Interviewer: A phenylalanine sits in a loop at this site, with hydrophobic and acidic neighbours. It belongs to our target, a bacterial DUF2442 domain-containing protein, and the binder is a nanobody.

The target sequence is: MNPRIKQVIPRDDYKLLLFFTNGEKGVYDCLHLLDFGVFKELQDKNYFKLAKALHGTVVWPHEQDICPDTLYLDSVKENA

The starting nanobody is: QVQLQESGGGLVQAGGSLRLSCAASGNISSINMMGWYRQAPGKERELVASIYSSGSLRYADSVKGRFTISRDNAKNTVYLQMNSLKPEDTAVYYCAAHILSRSYYGGYLRRITRYWGQGTQVTVSS

A model of the two together, with the target as the first chain:
């Protein structure tokens, strides 16, 4: 239904540049996630930058991920 | 999934009060946080107040002392009492809920999903 994540580029300001399977791209702001449970680990910028696109979503090494619908619906879109 | 229904918005004179309500339905036992965000024309959506399942509260500096978030667990409803309203509080107010759940790899409480309400307009006239 919603496009899935094809590629992610983590940025220094806790934002993710997202490339979607439908050719759209957008920016997702992770700042408000950093207070929640296992997502507190993302406050470490060396860990945050380890985000990768996997199985249509964004995943970190300790298995944190973000619902792909949340990534699409909450990202600020840019035309390619 | 989770559905959020907001109510209580409207037009009010500066110095007045409003109370916003957000009723949650669906898979509500998995909600970790509920909160209020607002978006004024031409501005980014910003956090106003949040309440966590632990009972912890957070407020934006701009509303601290004037706004109070509270929860009625029996009704699964979160309230935002807005006192001493100013014209700069004019915005669409959105209810949000954050869910922690099982990740793609099955890890407990390692996936985050955010749900939004439809928004309710608050307009503060001078």
């Amino acid at each position: 239904m919603n496009p899935r994540i094809k590629q992610v580029i983590p940025r220094d300001d806790y934002k993710l540049l997202l490339f979607f399977t439908n050719g759209e791209k957008g920016v997702y702001d992770c700042l408000h996630l950093l207070d929640f449970g296992v997502f507190k680990e993302l406050q470490d910028k060396n860990y945050f930058k380890l985000a990768k696109a996997l199985h249509g979503t964004v995943v970190w090494p300790h298995e944190q991920d973000i619902c792909p619908d949340t990534l699409y619906l909450d990202s600020v879109k840019e035309n390619a | 999934q989770v559905q959020l229904q907001e109510s209580g918005g409207g037009l009010v004179q500066a110095g007045g009060s409003l109370r916003l309500s957000c009723a949650a339905s669906g898979n509500i036992s998995s909600i970790n946080m509920m909160g209020w965000y607002r978006q004024a024309p031409g501005k980014e959506r910003e956090l106003v107040a949040s309440i966590y399942s632990s009972g912890s509260l957070r407020y934006a500096d701009s509303v601290k002392g004037r706004f109070t978030i509270s929860r009625d667990n029996a009704k699964n409803t979160v309230y935002l009492q807005m006192n001493s309203l100013k014209p700069e509080d004019t915005a669409v107010y959105y209810c949000a809920a954050h869910i922690l759940s099982r990740s793609y790899y099955g890890g407990y409480l390692r996936r985050i999903t955010r749900y939004w309400g439809q928004g309710t307009q608050v307009t503060v006239s001078s």

How do they meet?

Designer: The structures and binding outcomes here are all computed predictions, not laboratory measurements. Numbering is sequential along each chain, with no antibody scheme. That phenylalanine is target Phe36, and the binder touches it with Tyr52 in CDR2 and Ile112 in CDR3, the long third binding loop. CDR3 also pairs its backbone with target Asp65 and Cys67, while binder Arg58, Arg111 and Arg114 form salt bridges with target Asp35, Asp65 and Asp74, respectively. Each variant is compared with the reference, the best design so far.

Interviewer: What happens with the binder mutations Asn32 to Gly in CDR1, and Leu100 to Arg and Leu109 to Val in CDR3?

Designer: The variant underperforms badly in silico, with no reliable pose. Binder Leu100 originally rests against target Phe39, while the other two only graze the target. Putting a charge beside that ring may be costly, though no mutation is isolated.

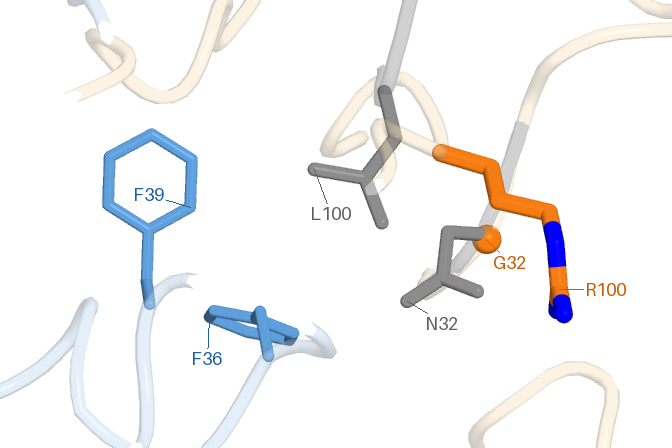
Leu100 to Arg and Asn32 to Gly, overlaid on the reference pose, with old side chains gray, new ones orange, and target Phe36 and Phe39 blue. In every panel, a dashed line is a polar contact in that particular model; the description keeps to bonds found in a majority of the models.

Interviewer: And Tyr104 to Arg, Arg111 to His and Thr113 to Glu, all in CDR3?

Designer: This also underperforms heavily, and its placement is uncertain. In the reference, Tyr104 hydrogen-bonds to target His55, Arg111 pairs with target Asp65, and Thr113 touches target Cys67. A shorter, mostly neutral histidine would probably lose the salt bridge.

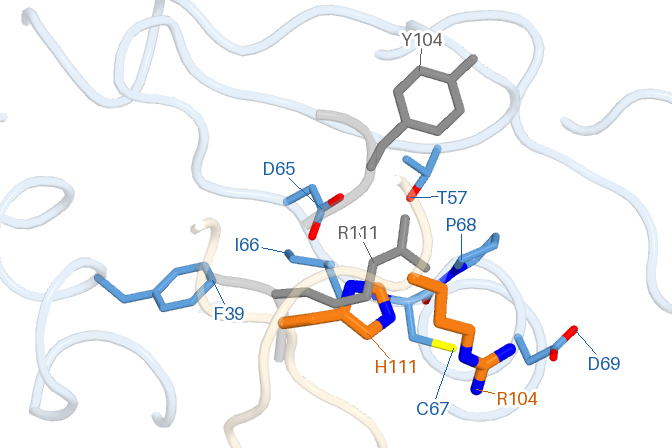
Arg111 to His and Tyr104 to Arg near target Asp65 and Cys67.

Interviewer: What about Ser103 to Tyr, Arg110 to Tyr and Arg114 to Ser in that loop?

Designer: It roughly matches the reference, which stays. The pose shifts, losing Arg110's hydrogen bond to target His62 and Arg114's salt bridge, but both positions keep their backbone bonds. New links may compensate, including Tyr103 to target Asp65 and binder Glu44 to target Lys15.

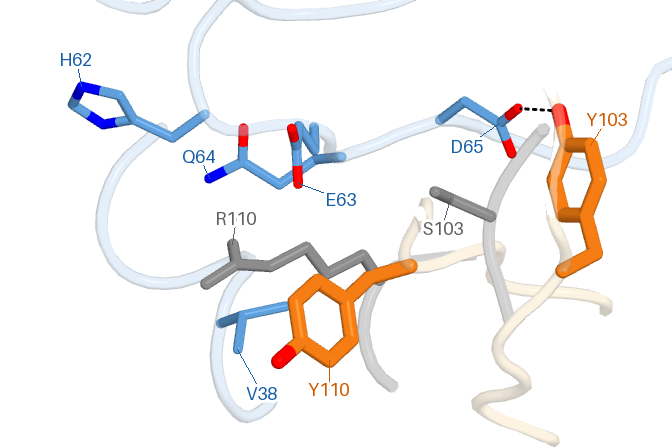
Arg110 to Tyr and Ser103 to Tyr near target Val38, His62 and Asp65.

Interviewer: Suppose Ser103 to Tyr comes with Thr113 to Gly and Arg114 to Ala?

Designer: Then it underperforms by a wide margin, without a dependable pose. The previous variant tolerates Tyr103 and the loss of Arg114, so suspicion falls on glycine, which removes the side chain touching target Cys67 and may loosen the backbone. The other mutations differ too, however.

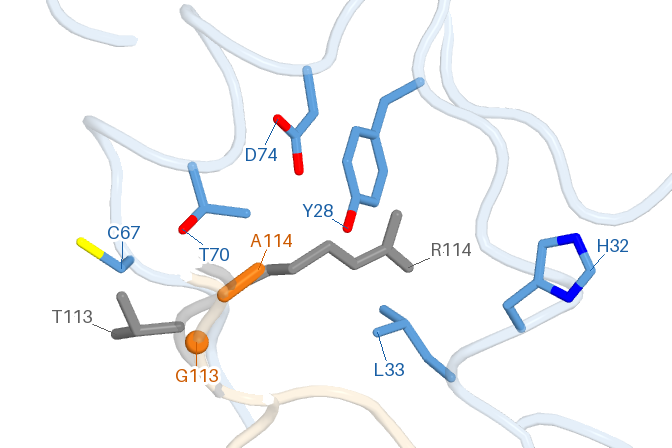
Arg114 to Ala and Thr113 to Gly, overlaid on the reference pose near target Cys67, Thr70 and Asp74.

Interviewer: How do Gly107 to Asp, Arg110 to Leu and Ile112 to Val fare?

Designer: They underperform in silico, and the new contacts are uncertain. Binder Ile112 nestles among target Leu33, Phe36, Phe39 and Ile66, a pocket that valine may underfill. Leucine cannot make Arg110's side-chain hydrogen bond, and Asp107 could repel target Glu63.

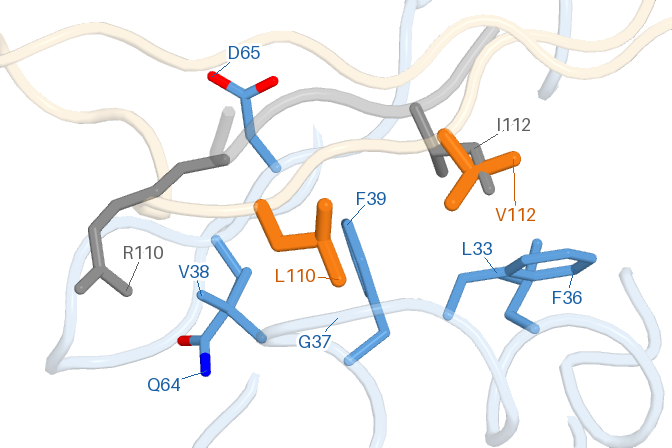
Arg110 to Leu and Ile112 to Val, overlaid on the reference pose near target Leu33, Phe36, Val38 and Phe39.

Interviewer: What of Leu109 to His with Thr113 to Ser?

Designer: This variant outperforms the reference in silico, and both mutations carry forward. Binder residue 109 still only brushes target Val38, and residue 113 still lies against target Cys67, so the contacts do not explain the gain.

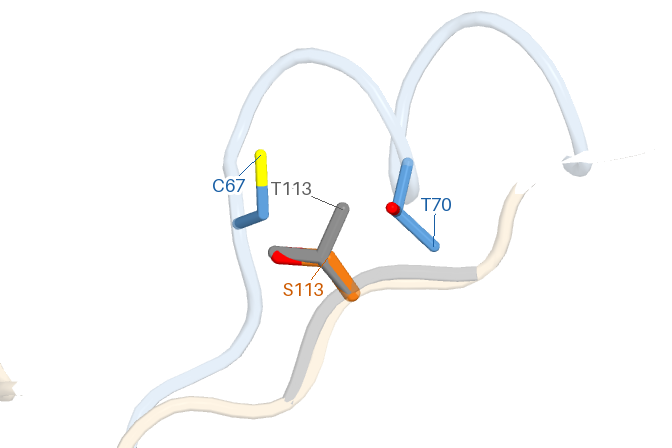
Thr113 to Ser beside target Cys67 and Thr70.

Interviewer: And Ser56 to Arg and Arg58 to Gln in CDR2, with Ile112 to Phe?

Designer: Together they outperform the reference and replace it. Phe112 keeps the backbone bonds and the packing with target Leu33, Phe36 and Phe39, trading target Ile66 for His32 and Thr70. Binder position 58 loses its salt bridge, Tyr104 loses its hydrogen bond to target His55, and Arg56 hardly reaches target Asp35. Better filling of the aromatic pocket is a plausible, though not isolated, cause.

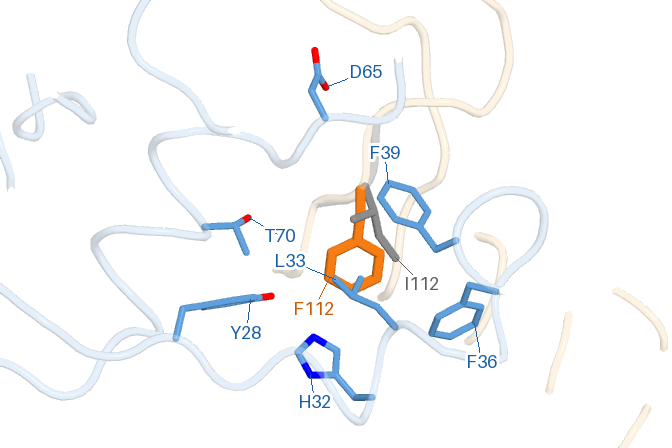
Ile112 to Phe among target His32, Leu33, Phe36, Phe39 and Thr70.

Interviewer: What follows from His98 to Leu, Tyr105 to Arg and Ser113 to Thr in CDR3?

Designer: The variant underperforms sharply. Tyr105's packing against target Leu54 and Glu63 disappears, as does His98's against target Phe36. Binder Tyr52 and Leu100 also lose contacts with the target's phenylalanines. Thr113 regains target Cys67, but that apparently cannot offset so much lost nonpolar contact.

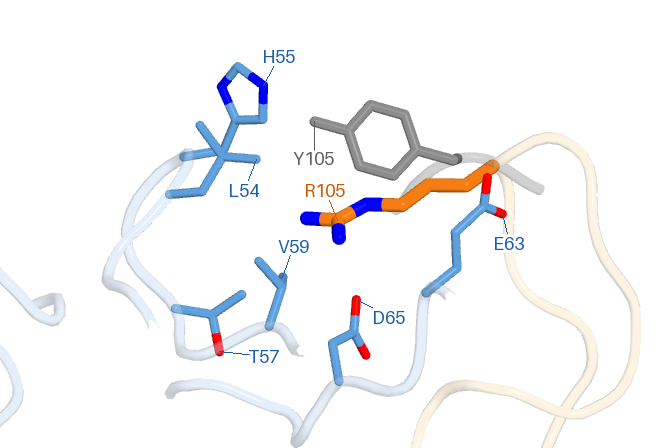
Tyr105 to Arg near target Leu54, His55 and Glu63.

Interviewer: How about Asn32 to Asp with Leu100 to Ile?

Designer: In silico, that underperforms. Both binder positions still touch target Phe36, and Ile100 keeps target Phe39, so the local contacts explain little. Elsewhere, binder Tyr104 releases target His55 and Asp65, while binder Tyr105 trades target Leu54 for His55.

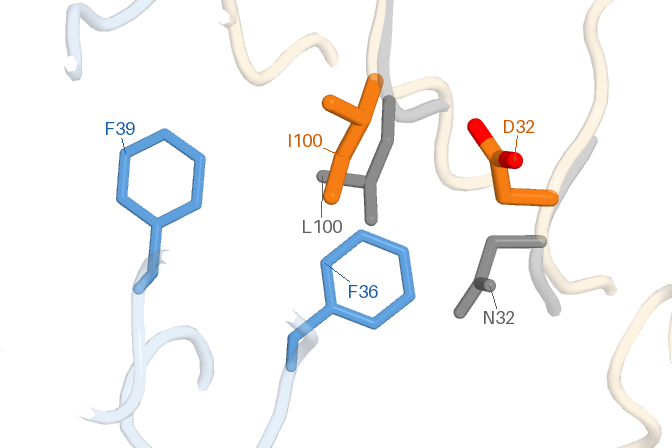
Leu100 to Ile and Asn32 to Asp beside target Phe36 and Phe39.

Interviewer: And Gln58 to Arg with Arg111 to Glu?

Designer: It underperforms severely, and no convincing pose emerges. Arg58 merely restores a starting residue. The likelier culprit is Glu111, which replaces the salt-bridge partner of target Asp65 with another negative charge.

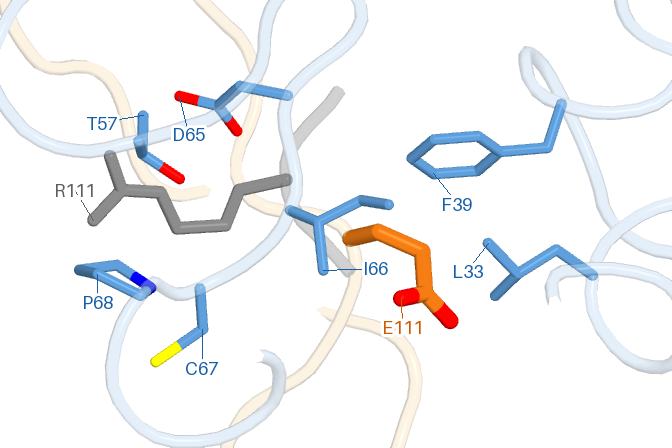
Arg111 to Glu near target Asp65 and Cys67.

Interviewer: What do Arg111 to Tyr, Phe112 to Tyr and Arg114 to Asp do?

Designer: They greatly underperform in silico, leaving the pose unresolved. The arginines that pair with target Asp65 and Asp74 are gone, one replaced by an acid, and Tyr112 would bring a hydroxyl into a largely hydrophobic pocket. Any of these could contribute.

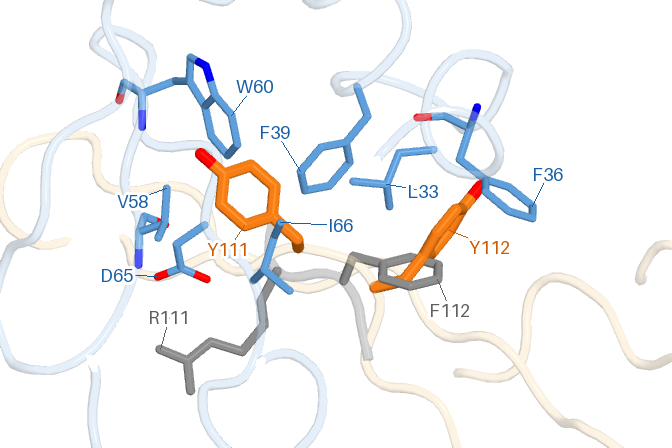
Phe112 to Tyr and Arg111 to Tyr, overlaid on the reference pose near target Leu33, Phe36, Phe39 and Asp65.

Interviewer: What if Asn32 to Asp and Leu100 to Ile are joined by Ser103 to Ala?

Designer: That comes out about level, so the reference stands. Binder Asp32 leaves target Phe36, Ile100 holds both phenylalanines, and Tyr105 gains target His55, Val59 and a hydrogen bond to Asp65. Since the pair alone underperforms, Ala103 seems to help, perhaps by letting the loop resettle, as it scarcely touches the target itself.

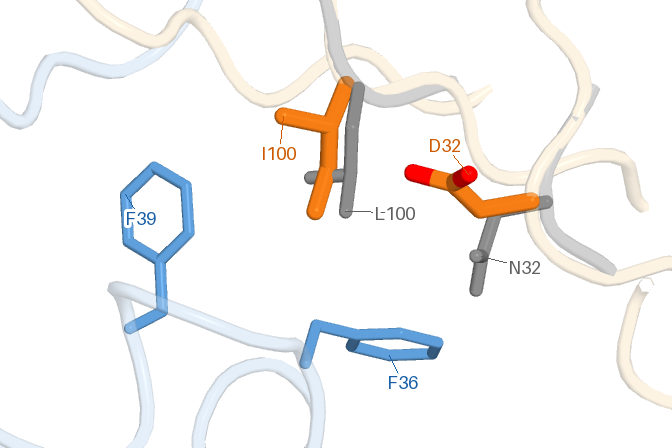
Leu100 to Ile and Asn32 to Asp with target Phe36 and Phe39.

Interviewer: How do Tyr52 to His, Leu100 to Thr and Tyr104 to Arg compare?

Designer: They underperform the reference. His52 still meets target Phe36, but the smaller, more polar Thr100 lets go of target Phe36 and Phe39, and Arg104 keeps none of the tyrosine's hold on target His55 and Asp65. Poorer coverage of those rings may be responsible.

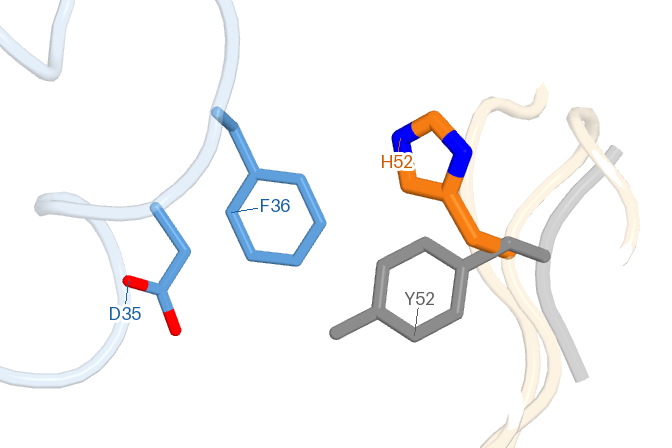
Tyr52 to His beside target Asp35 and Phe36.

Interviewer: And Tyr104 to Lys, Arg110 to Lys and Phe112 to Met?

Designer: This variant underperforms by a large margin. Lys104 finds no lasting partner, Lys110 lacks arginine's hydrogen bond to the backbone of target His62, and Met112 stays in the pocket but loses target Thr70. The backbone pairing survives, which suggests it is not sufficient without suitable side chains.

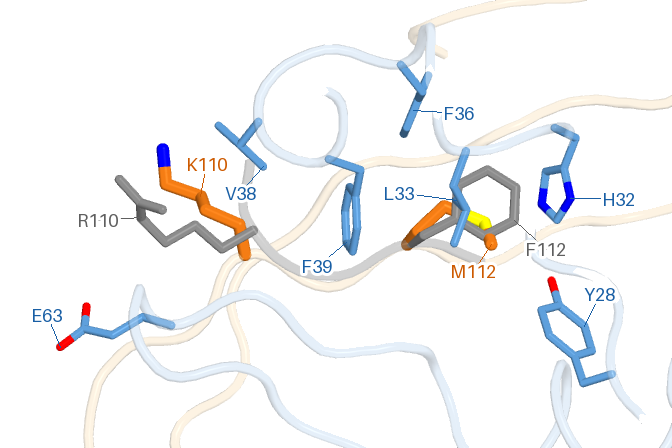
Phe112 to Met and Arg110 to Lys near target Leu33, Phe36, Val38 and Glu63.

Interviewer: What about Arg111 to Leu with Arg114 to Ser?

Designer: It underperforms drastically in silico and cannot be placed with confidence. Neither new residue can form the salt bridges to target Asp65 and Asp74. Ser114 is tolerated in an earlier variant, which points toward Leu111 or the combined loss of charge.

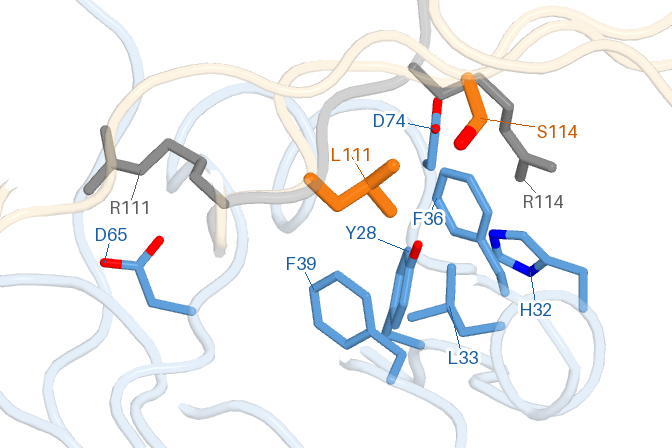
Arg111 to Leu and Arg114 to Ser near target His32, Asp65 and Asp74.

Interviewer: What comes of His98 to Ala, Leu100 to Ile and Ser103 to Ala?

Designer: The variant outperforms in silico and becomes the reference. Ala98 still touches target Phe36, and Ile100 now spans target Phe36, Val38 and Phe39. Binder Tyr52 and Arg56 engage target Asp35, and binder Tyr105 takes over target His55 from Tyr104. Ile100 and Ala103 only break even alongside Asp32, so the gain may come from the small Ala98, from keeping binder Asn32, or both.

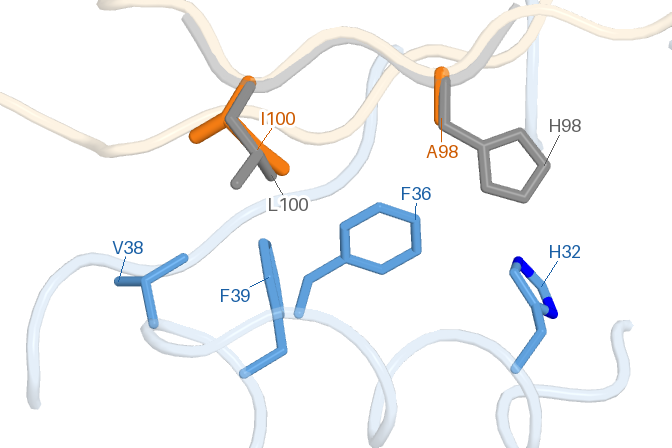
Leu100 to Ile and His98 to Ala near target Phe36, Val38 and Phe39.

Interviewer: And Tyr108 to Val with Phe112 to Trp?

Designer: That underperforms heavily. Binder Tyr108 only skims target Glu63 to begin with, but Trp112 abandons the pocket for target Thr57 and the stretch from Asp65 to Pro68, and the pose shifts. The double ring is probably too bulky to fit.

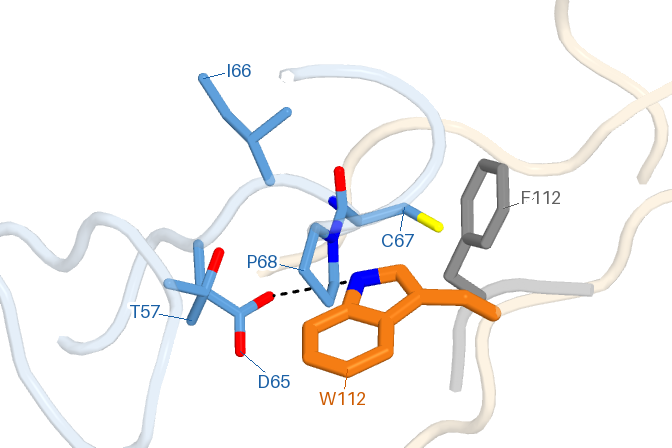
Phe112 to Trp near target Thr57, Asp65 and Pro68, with the old binder overlaid on the new pose.

Interviewer: How does Arg111 to Ser with Phe112 to Ile do?

Designer: It strongly underperforms the reference. Ser111 offers target Asp65 a hydrogen bond in place of a salt bridge, Ile112 loses target His32 and Thr70, and binder Arg114 loses its bridge to target Asp74. Isoleucine serves in earlier references, so the lost charge pairing may matter more.

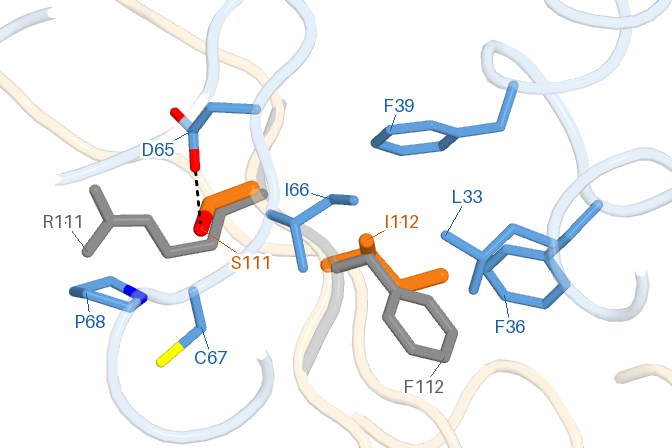
Phe112 to Ile and Arg111 to Ser near target Phe36, Phe39 and Asp65.

Interviewer: What about Arg110 to Glu, Arg111 to Lys and Phe112 to Leu?

Designer: In silico it underperforms severely, with no trustworthy pose. Glu110 would put an acid where the binder pairs with target Glu63 and Asp65. Lys111 keeps the charge but lacks arginine's broad hydrogen-bonding tip, and Leu112 may fill the pocket less well. Their effects cannot be separated.

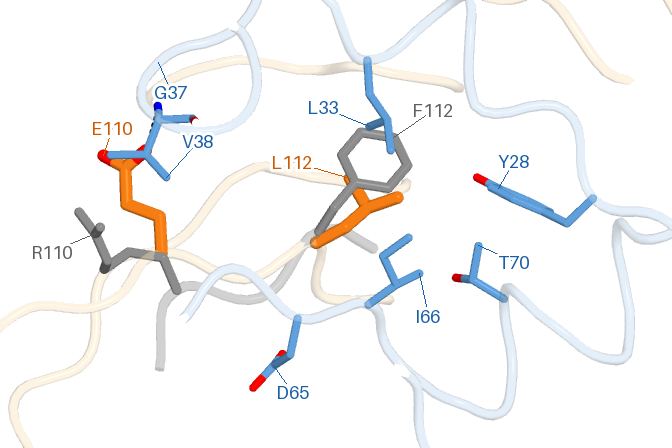
Phe112 to Leu and Arg110 to Glu near target Leu33, Val38 and Asp65.

Interviewer: Which design is best overall?

Designer: The one combining Ser56 to Arg, Arg58 to Gln, His98 to Ala, Leu100 to Ile, Ser103 to Ala, Leu109 to His, Ile112 to Phe and Thr113 to Ser. It far outperforms the start in silico, with a confidently predicted interface.

Its sequence is: QVQLQESGGGLVQAGGSLRLSCAASGNISSINMMGWYRQAPGKERELVASIYSSGRLQYADSVKGRFTISRDNAKNTVYLQMNSLKPEDTAVYYCAAAIISRAYYGGYHRRFSRYWGQGTQVTVSS

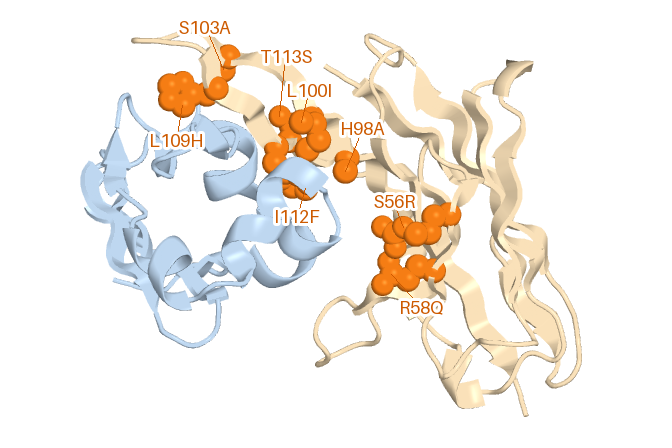
The whole final complex, with the target pale blue, the binder pale orange and side chains that differ from the start as orange spheres.

Interviewer: So what does this target want from a binder?

Designer: The predictions favor a CDR3 whose backbone at positions 110 and 112 pairs with target Glu63, Asp65 and Cys67, setting binder Phe112 among target Leu33, Phe36 and Phe39. They favor a nonpolar side chain at binder position 100 over those phenylalanines, and tyrosines at 104 and 105 near target His55. Small residues at binder positions 98, 103 and 113 accompany gains.

They also favor arginines facing the target's acids, especially binder Arg111 at target Asp65, since every variant replacing it underperforms badly. Binder Arg110 and Arg114 look more negotiable, as one variant replaces both and holds level.

Because the mutations come in groups, the cautions are inferences. The predictions discourage acids at binder positions 110, 111, 113 and 114, polar or charged residues at 100, positive charges at 104 and 105, glycine at 113, and trading Phe112 for something smaller, more polar or as bulky as tryptophan.